# Mutating an antibody Fv against the Drosophila La protein homolog

The target was the HTH La-type RNA-binding domain of the Drosophila melanogaster La protein homolog.

Target sequence: AGGFTKQERAIIRQVEYYFGDANLNRDKFLREQIGKNEDGWVPLSVLVTFKRLASLSTDLSEIVAALNKSEEGLVEISEDKLSLRRHPERPIPE

Starting Fv, numbered sequentially along each chain: VH: QVQLVQSGAEVKKPGASVKVSCKAFGYTFTDYNIHWVRQAPGQGLEWVGWIDPGSGETNYAQKFQGRVTMTRDTSISTAYMELSRLRSDDTAVYYCARDTIHAWYLAIWGQGTMVTVSS VL: DIQMTQSPSSVSASVGDRVTIACRASESISFHFNWYQQRPGKAPQLLIYAASFLHSGVPSRFSGSGSGTDFTLTINSLQPEDFATYYCQQTYKLPLTFGGGTKLEIK

Backbone model:
Amino acid sequence: AGGFTKQERAIIRQVEYYFGDANLNRDKFLREQIGKNEDGWVPLSVLVTFKRLASLSTDLSEIVAALNKSEEGLVEISEDKLSLRRHPERPIPE
Amino acid sequence: QVQLVQSGAEVKKPGASVKVSCKAFGYTFTDYNIHWVRQAPGQGLEWVGWIDPGSGETNYAQKFQGRVTMTRDTSISTAYMELSRLRSDDTAVYYCARDTIHAWYLAIWGQGTMVTVSS
Amino acid sequence: DIQMTQSPSSVSASVGDRVTIACRASESISFHFNWYQQRPGKAPQLLIYAASFLHSGVPSRFSGSGSGTDFTLTINSLQPEDFATYYCQQTYKLPLTFGGGTKLEIK
């Protein structure tokens, strides 16, 4: 919470919106991306082409740095820092 | 299934206007932008603009600013493109295409509408 | 406006060949880059998005690579249905712009 820049808050909020219940209920494209592998990882290179996120940042390192500050626990960063997923303990609504 | 169906071919004289329609099926019309792309005979693809059917917001390529108007009727899930002060070099197939919710990937295309401008 | 320069403008090839098509952006566009296929008399179809990811239903013989300014489309083991025109497109800035196309013809 404290210590976030305005930019970092905006990035976190936008990414968490994408992986949130409301968006995933209607976002057939992102659900398809999640379903391309067993573990649900979505490449950051795909996510940075999303208009709202791109208007905030296309720098993968900046996005990862911002997400590491999030306390929500919704989005997990892969070990290689190139992919994101909705945390497995927070299942996607049917 | 998800489909975009366009109005039929048009033949116009220079100076006239044309209005092409694009009816959407199989999805929530207001959730996705509709883009218009044209292709002159034997030529490549040229982006004309897009409309957000939910808000009515538009964005036009500068080349068409002042001559193109994009509108929609959400009650019949239909987008429209009107091009005025037609010239012979406006002769082209005009396509409508739908993007995704968050990115400009043109994944669904209409069949195209041929507009011929000749005297 | 971002200019997309596609090369070559045409290619003659045989079924079974490997073909590579290049596209260069006039400024860095990150991964905001698509490929489309257009068969004669048909609307374009999305082939590859975000530079390297296959659209649903696209065969694995197609691949894309690149980021920034230099992008390629590769078709391995050409099939008869692959003889078409291919267009690149940037989605980094409005107006959206396409390359001039590459017509792939049967030899």

All structures and outcomes here were computed predictions, and none was confirmed by experiment.

## Round 1: heavy I101→M and H102→N

These CDR-H3 mutations were predicted to leave binding about the same, so the start remained the running best. Methionine lay against target R26 and D27, as isoleucine had. Asparagine kept histidine's contacts with target Y18, D27, F50 and K51, losing only the hydrogen bond to N23.

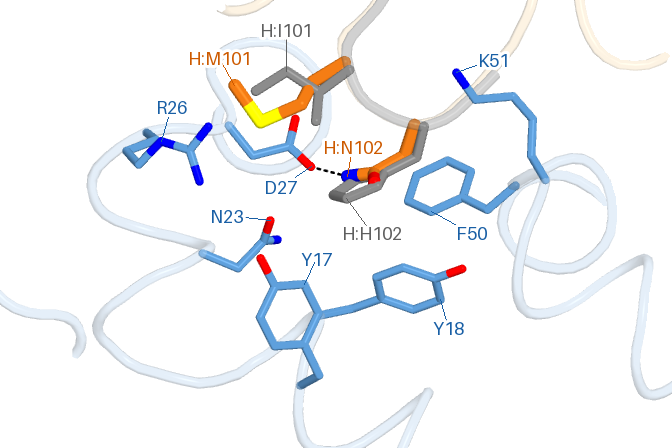
Heavy H102→N and I101→M near target Y18, N23, R26 and D27, with old side chains gray, new ones orange and target residues blue. These views use one predicted model apiece and draw its polar contacts as dashes; the text counts only contacts that most of the models share.

## Round 2: light S30→N, H32→Y and L54→R

This set was predicted to impair binding severely. Light H32 in CDR-L1 had hydrogen-bonded to the target V48 backbone, and the light L54 backbone to target K36, while light S30 was peripheral. The variant could not be placed reliably, leaving the cause unresolved.

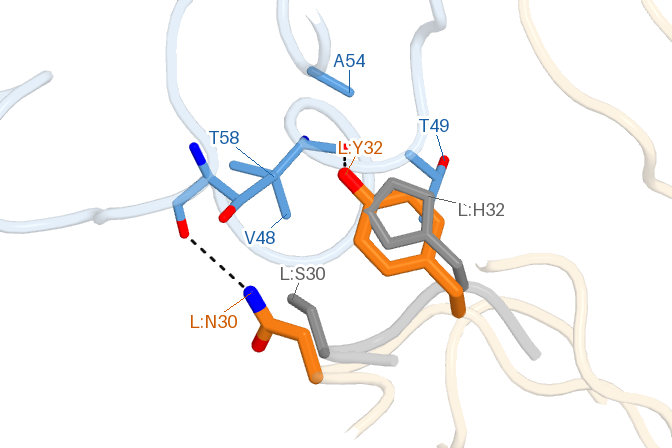
Light H32→Y and S30→N near target V48, T49 and T58.

## Round 3: heavy Y32→A, N33→S and Y105→F

Together, these were expected to reduce affinity. The CDR-H1 positions lost faint contacts with target R26 and K51. In CDR-H3, phenylalanine still met target F29 and T49 but lacked the hydroxyl that had bonded to T49. Any of these losses could have contributed.

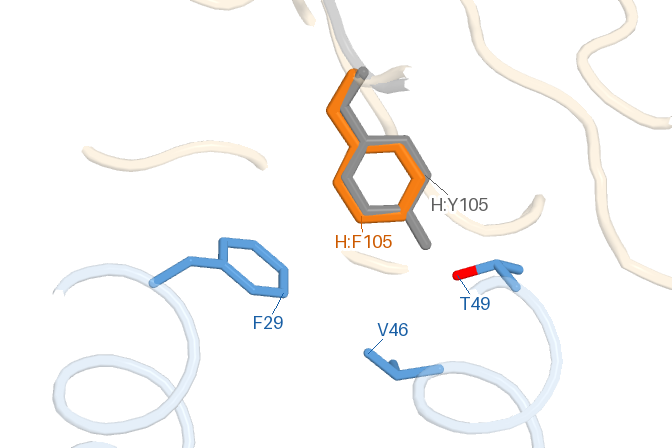
Heavy Y105→F near target F29, V46 and T49.

## Round 4: heavy I101→D

Aspartate left predicted affinity essentially unchanged and was not kept. Packing against target R26 and D27 gave way to a like charge beside D27. Contacts were gained and lost elsewhere, perhaps offsetting the repulsion.

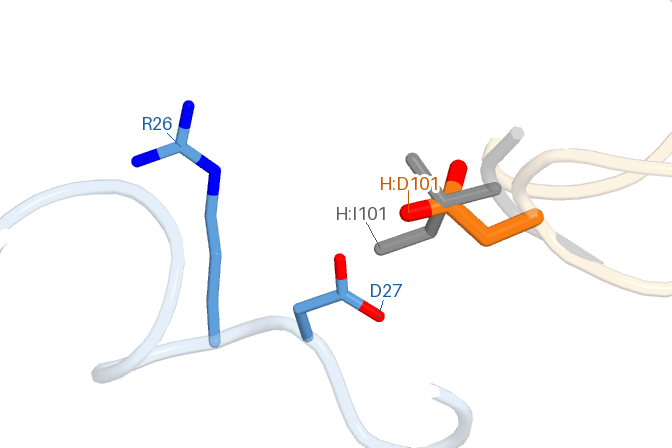
Heavy I101→D beside target R26 and D27.

## Round 5: light Y49→D

This framework mutation was expected to reduce affinity sharply. Tyrosine had rested against target F29, Q33 and V46 and hydrogen-bonded to Q33 and K36. Aspartate, probably too short and polar to do both jobs, gave no dependable pose.

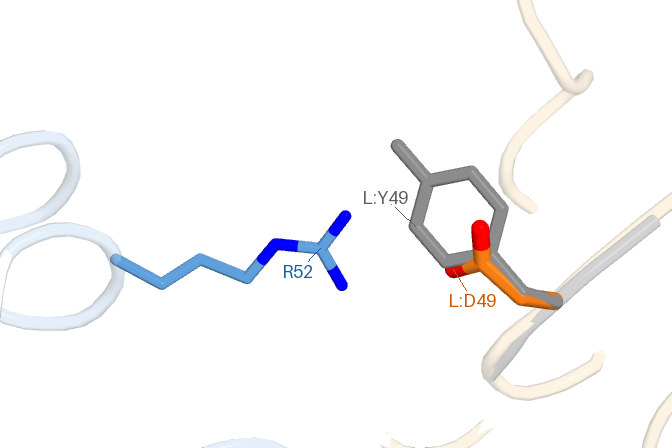
Light Y49→D with target R52, the old binder overlaid on the new pose.

## Round 6: heavy H102→L

Leucine was predicted to impair binding. It preserved packing with target Y18 and F50 and the backbone bond to K51, but could not hydrogen-bond to N23 or D27. This suggested that the site preferred a polar group as well as bulk.

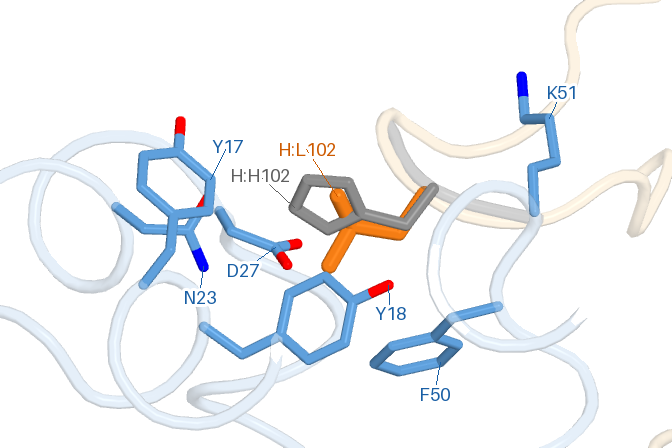
Heavy H102→L among target Y18, N23, D27 and F50.

## Round 7: heavy W104→Y

This CDR-H3 mutation was predicted to improve binding and entered the running best. Both rings lay against target K51, so the contacts did not explain the gain.

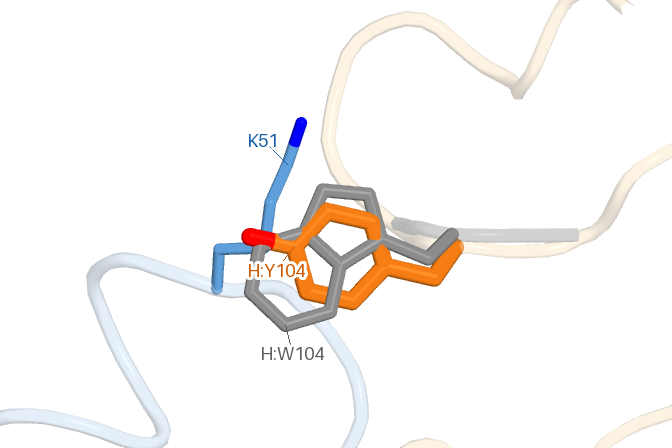
Heavy W104→Y beside target K51.

## Round 8: light Y49→E

Glutamate was predicted to impair binding greatly, and the complex became uncertain. Although longer than aspartate, it apparently could not replace the tyrosine ring against target F29 and V46 either.

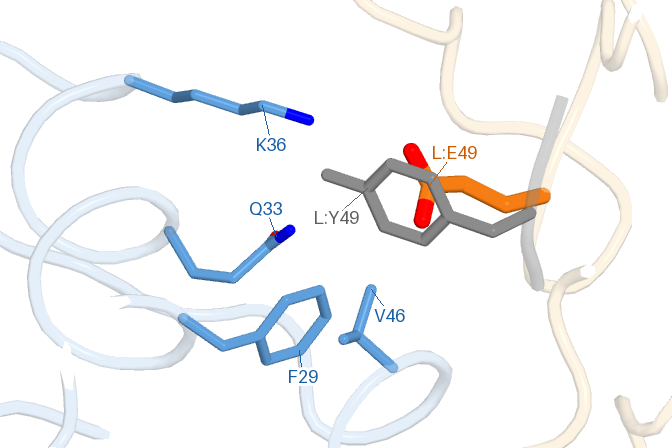
Light Y49→E near target F29, Q33, K36 and V46.

## Round 9: light L54→E

Expected affinity held steady with this CDR-L2 mutation, which was not kept. The hydrogen bond to target K36 persisted, as suited a contact made through the binder's backbone.

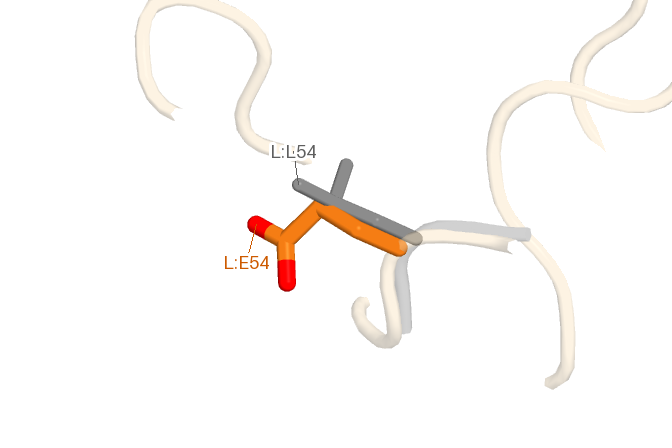
Light L54→E, with no target residue near enough to draw.

## Round 10: heavy A103→Y and light A50→Q

The pair was expected to reduce affinity slightly. Heavy Y103 kept alanine's contact with target F50 and reached F29 and T49, while light Q50 in CDR-L2 lost the packing with target V46. The pose shifted, and heavy T100 and I101 lost their packing, suggesting little room for the added bulk.

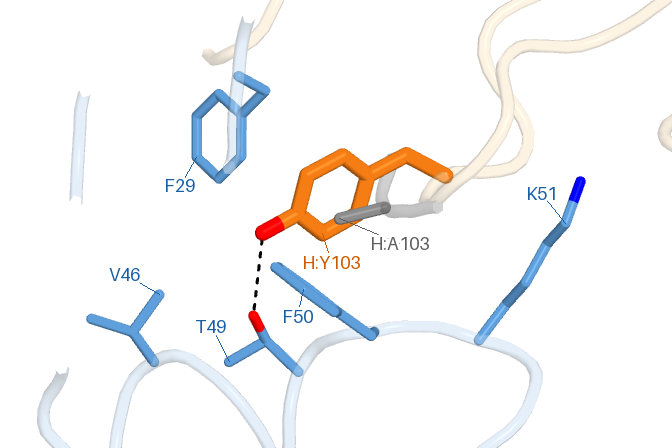
Heavy A103→Y near target F29, T49 and F50.

## Round 11: heavy H102→K and Y104→D, light F31→G

These mutations were predicted to impair binding severely, and no trustworthy pose emerged. They removed histidine from target N23 and D27, tyrosine from K51 and phenylalanine from S45. With three rings gone together, no single loss could be blamed.

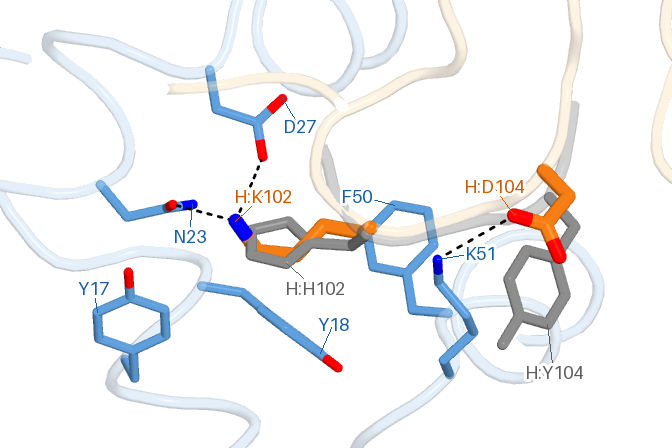
Heavy H102→K and Y104→D near target N23, D27 and K51.

## Round 12: heavy T100→V and I101→M

This CDR-H3 pair was expected to enhance affinity greatly, and both joined the running best. Valine replaced threonine's hydroxyl with a methyl, plausibly a better match for the ring of target F29. Methionine kept the packing with target R26 and D27, and its backbone bonded to K51, while light L54 lost its bond to target K36. Neither mutation was tested alone.

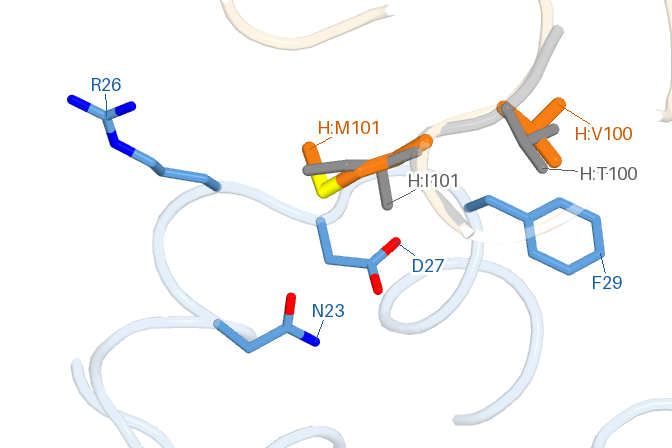
Heavy I101→M and T100→V near target R26, D27 and F29.

## Round 13: light F53→H

Histidine in this CDR-L2 position made little difference to predicted binding and was not kept. It covered target P43 and V46 like phenylalanine and added a hydrogen bond to S45. Losses elsewhere, including a salt bridge from heavy D99 to target K51, may have cancelled any gain.

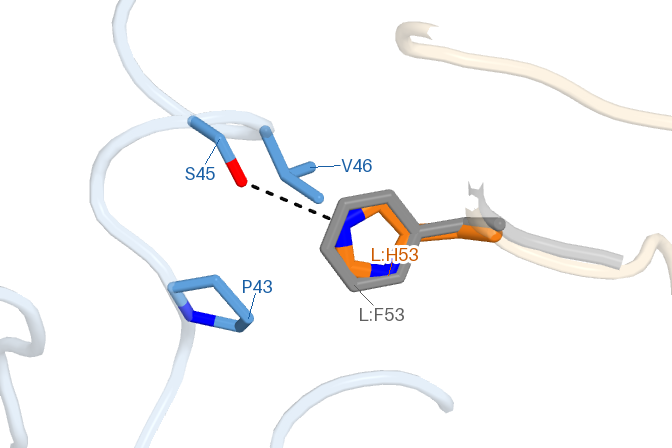
Light F53→H beside target P43, S45 and V46.

## Round 14: light F31→Y

This CDR-L1 mutation was expected to leave affinity about level, so the running best stood. Either ring rested on target S45, and the added hydroxyl found no bonding partner on the target.

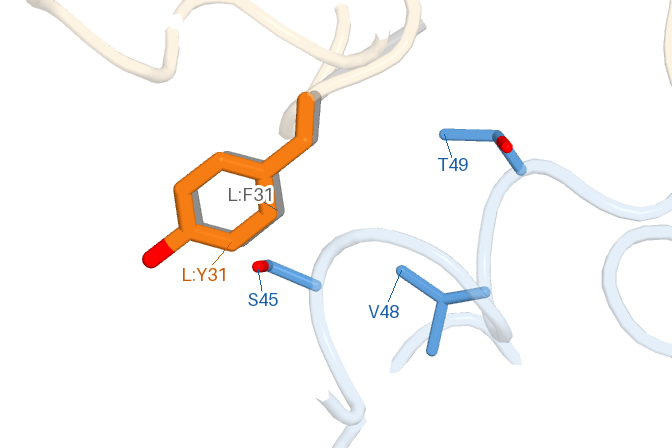
Light F31→Y near target S45, V48 and T49.

## Round 15: heavy V100→G and light S30→T

The pair was predicted to impair binding strongly. Glycine gave up nearly all of valine's contact with target F29, whereas light position 30 only grazed the target before and after. The lost packing was the likelier cause, though it was not isolated.

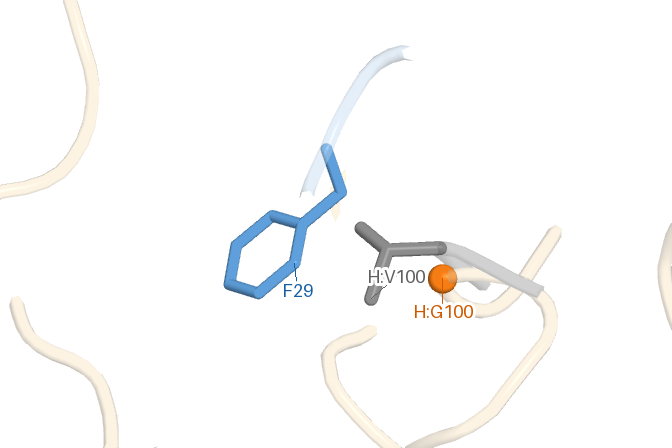
Heavy V100→G beside target F29.

## Round 16: heavy H102→N and Y105→I, light F53→N

Predicted binding hardly moved with this set, which was not adopted. Heavy N102 kept the bond to target D27 but lost N23, heavy I105 kept target F29 but lost T49, and light N53 largely withdrew from target P43 and V46. The contacts did not show why these losses were tolerated.

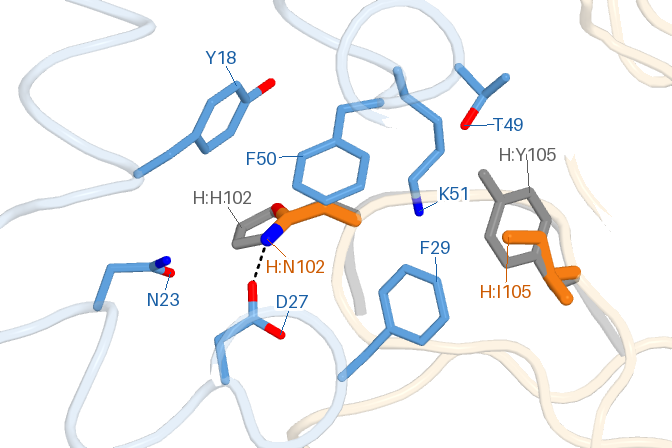
Heavy H102→N and Y105→I near target N23, D27, F29 and T49.

## Round 17: heavy Y105→I, light F31→Y and H32→N

This combination was predicted to improve binding and became the running best. Heavy I105 again held target F29 without T49. Light Y31 now reached target V48 as well as S45, while light N32 kept only target T49, giving up V48, A54 and T58. Light S30 settled against target T58. Because light F31→Y alone had been neutral, the smaller residues may have allowed a closer fit, but none could be credited separately.

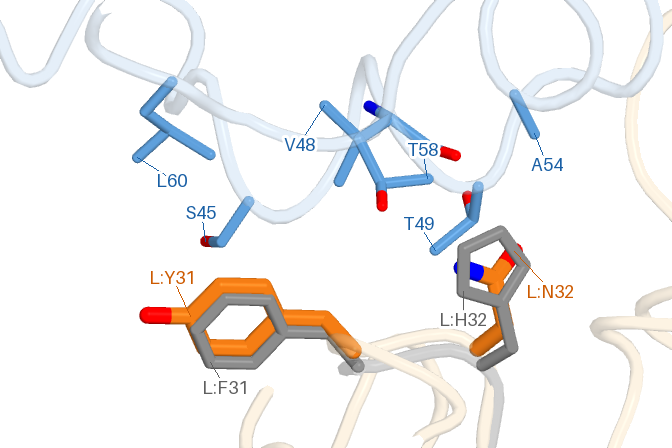
Light H32→N and F31→Y near target S45, V48, T49 and T58.

## Round 18: heavy Y32→Q and H102→V

These were expected to reduce affinity steeply, and the binder's placement became unreliable. Heavy Y32 had only brushed target R26 and K28, whereas heavy H102 had hydrogen-bonded to target N23 and D27. Valine's side chain could make neither bond, so it was the stronger suspect, consistent with leucine earlier.

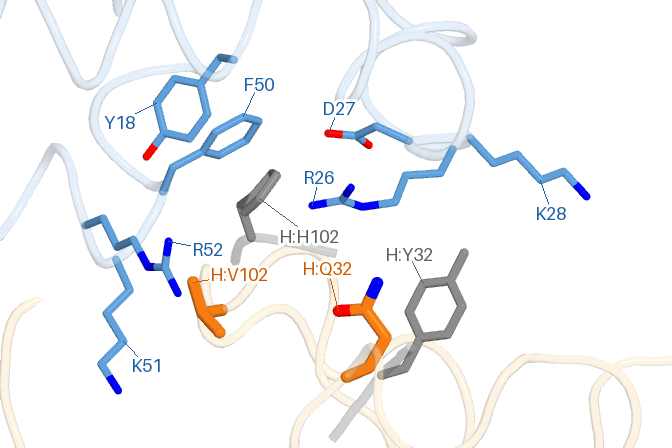
Heavy H102→V and Y32→Q near target Y18, R26, D27 and F50.

## Round 19: heavy Y104→W, light S30→A and A50→W

The trio was predicted to impair binding severely and yielded no credible pose. It restored the less favored ring beside target K51, trimmed the serine at T58 and put tryptophan where alanine had fitted against V46. Crowding there was plausible but unproven.

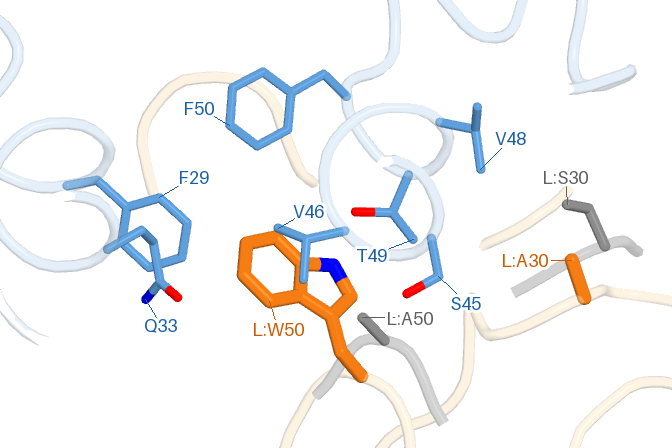
Light A50→W and S30→A near target F29, V46 and V48.

## The resulting design

The overall best came from round 17 and was expected to enhance affinity greatly over the start. It carried heavy T100→V, I101→M, W104→Y and Y105→I, with light F31→Y and H32→N.

Final Fv: VH: QVQLVQSGAEVKKPGASVKVSCKAFGYTFTDYNIHWVRQAPGQGLEWVGWIDPGSGETNYAQKFQGRVTMTRDTSISTAYMELSRLRSDDTAVYYCARDVMHAYILAIWGQGTMVTVSS VL: DIQMTQSPSSVSASVGDRVTIACRASESISYNFNWYQQRPGKAPQLLIYAASFLHSGVPSRFSGSGSGTDFTLTINSLQPEDFATYYCQQTYKLPLTFGGGTKLEIK

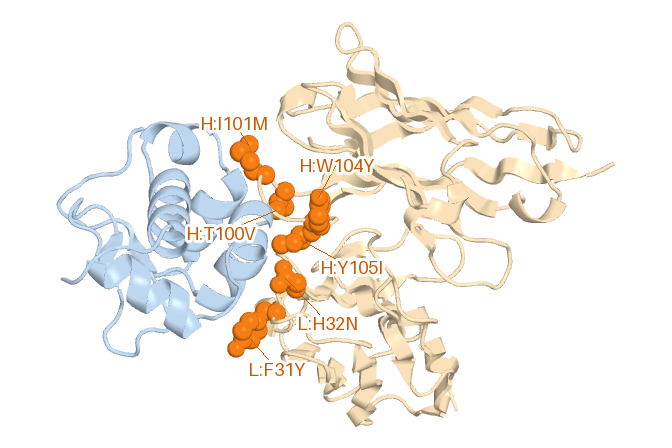
The whole final complex, with the target pale blue, the binder pale orange and side chains that differ from the start as orange spheres.

## What the predictions favored

CDR-H3 carried much of the interface. The predictions favored nonpolar heavy V100 and I105 against target F29, heavy M101 along target R26 and D27, and tyrosine over tryptophan at heavy 104 beside target K51. Heavy 102 did best when it could both pack against target Y18 and F50 and hydrogen-bond to D27, as histidine and asparagine did. Heavy D31, never varied, formed a salt bridge with target R26.

On the light chain, the predictions favored Y49 against target F29, Q33 and K36, and the Y31 and N32 pair along target S45, V48 and T49. Light 53 and 54 were more permissive.

The changes to avoid were acidic residues at light 49 and aliphatic ones at heavy 102. Glycine at heavy 100, lysine at heavy 102 and larger replacements for heavy A103 or light A50 also appeared unfavorable, though each was tried only in combination.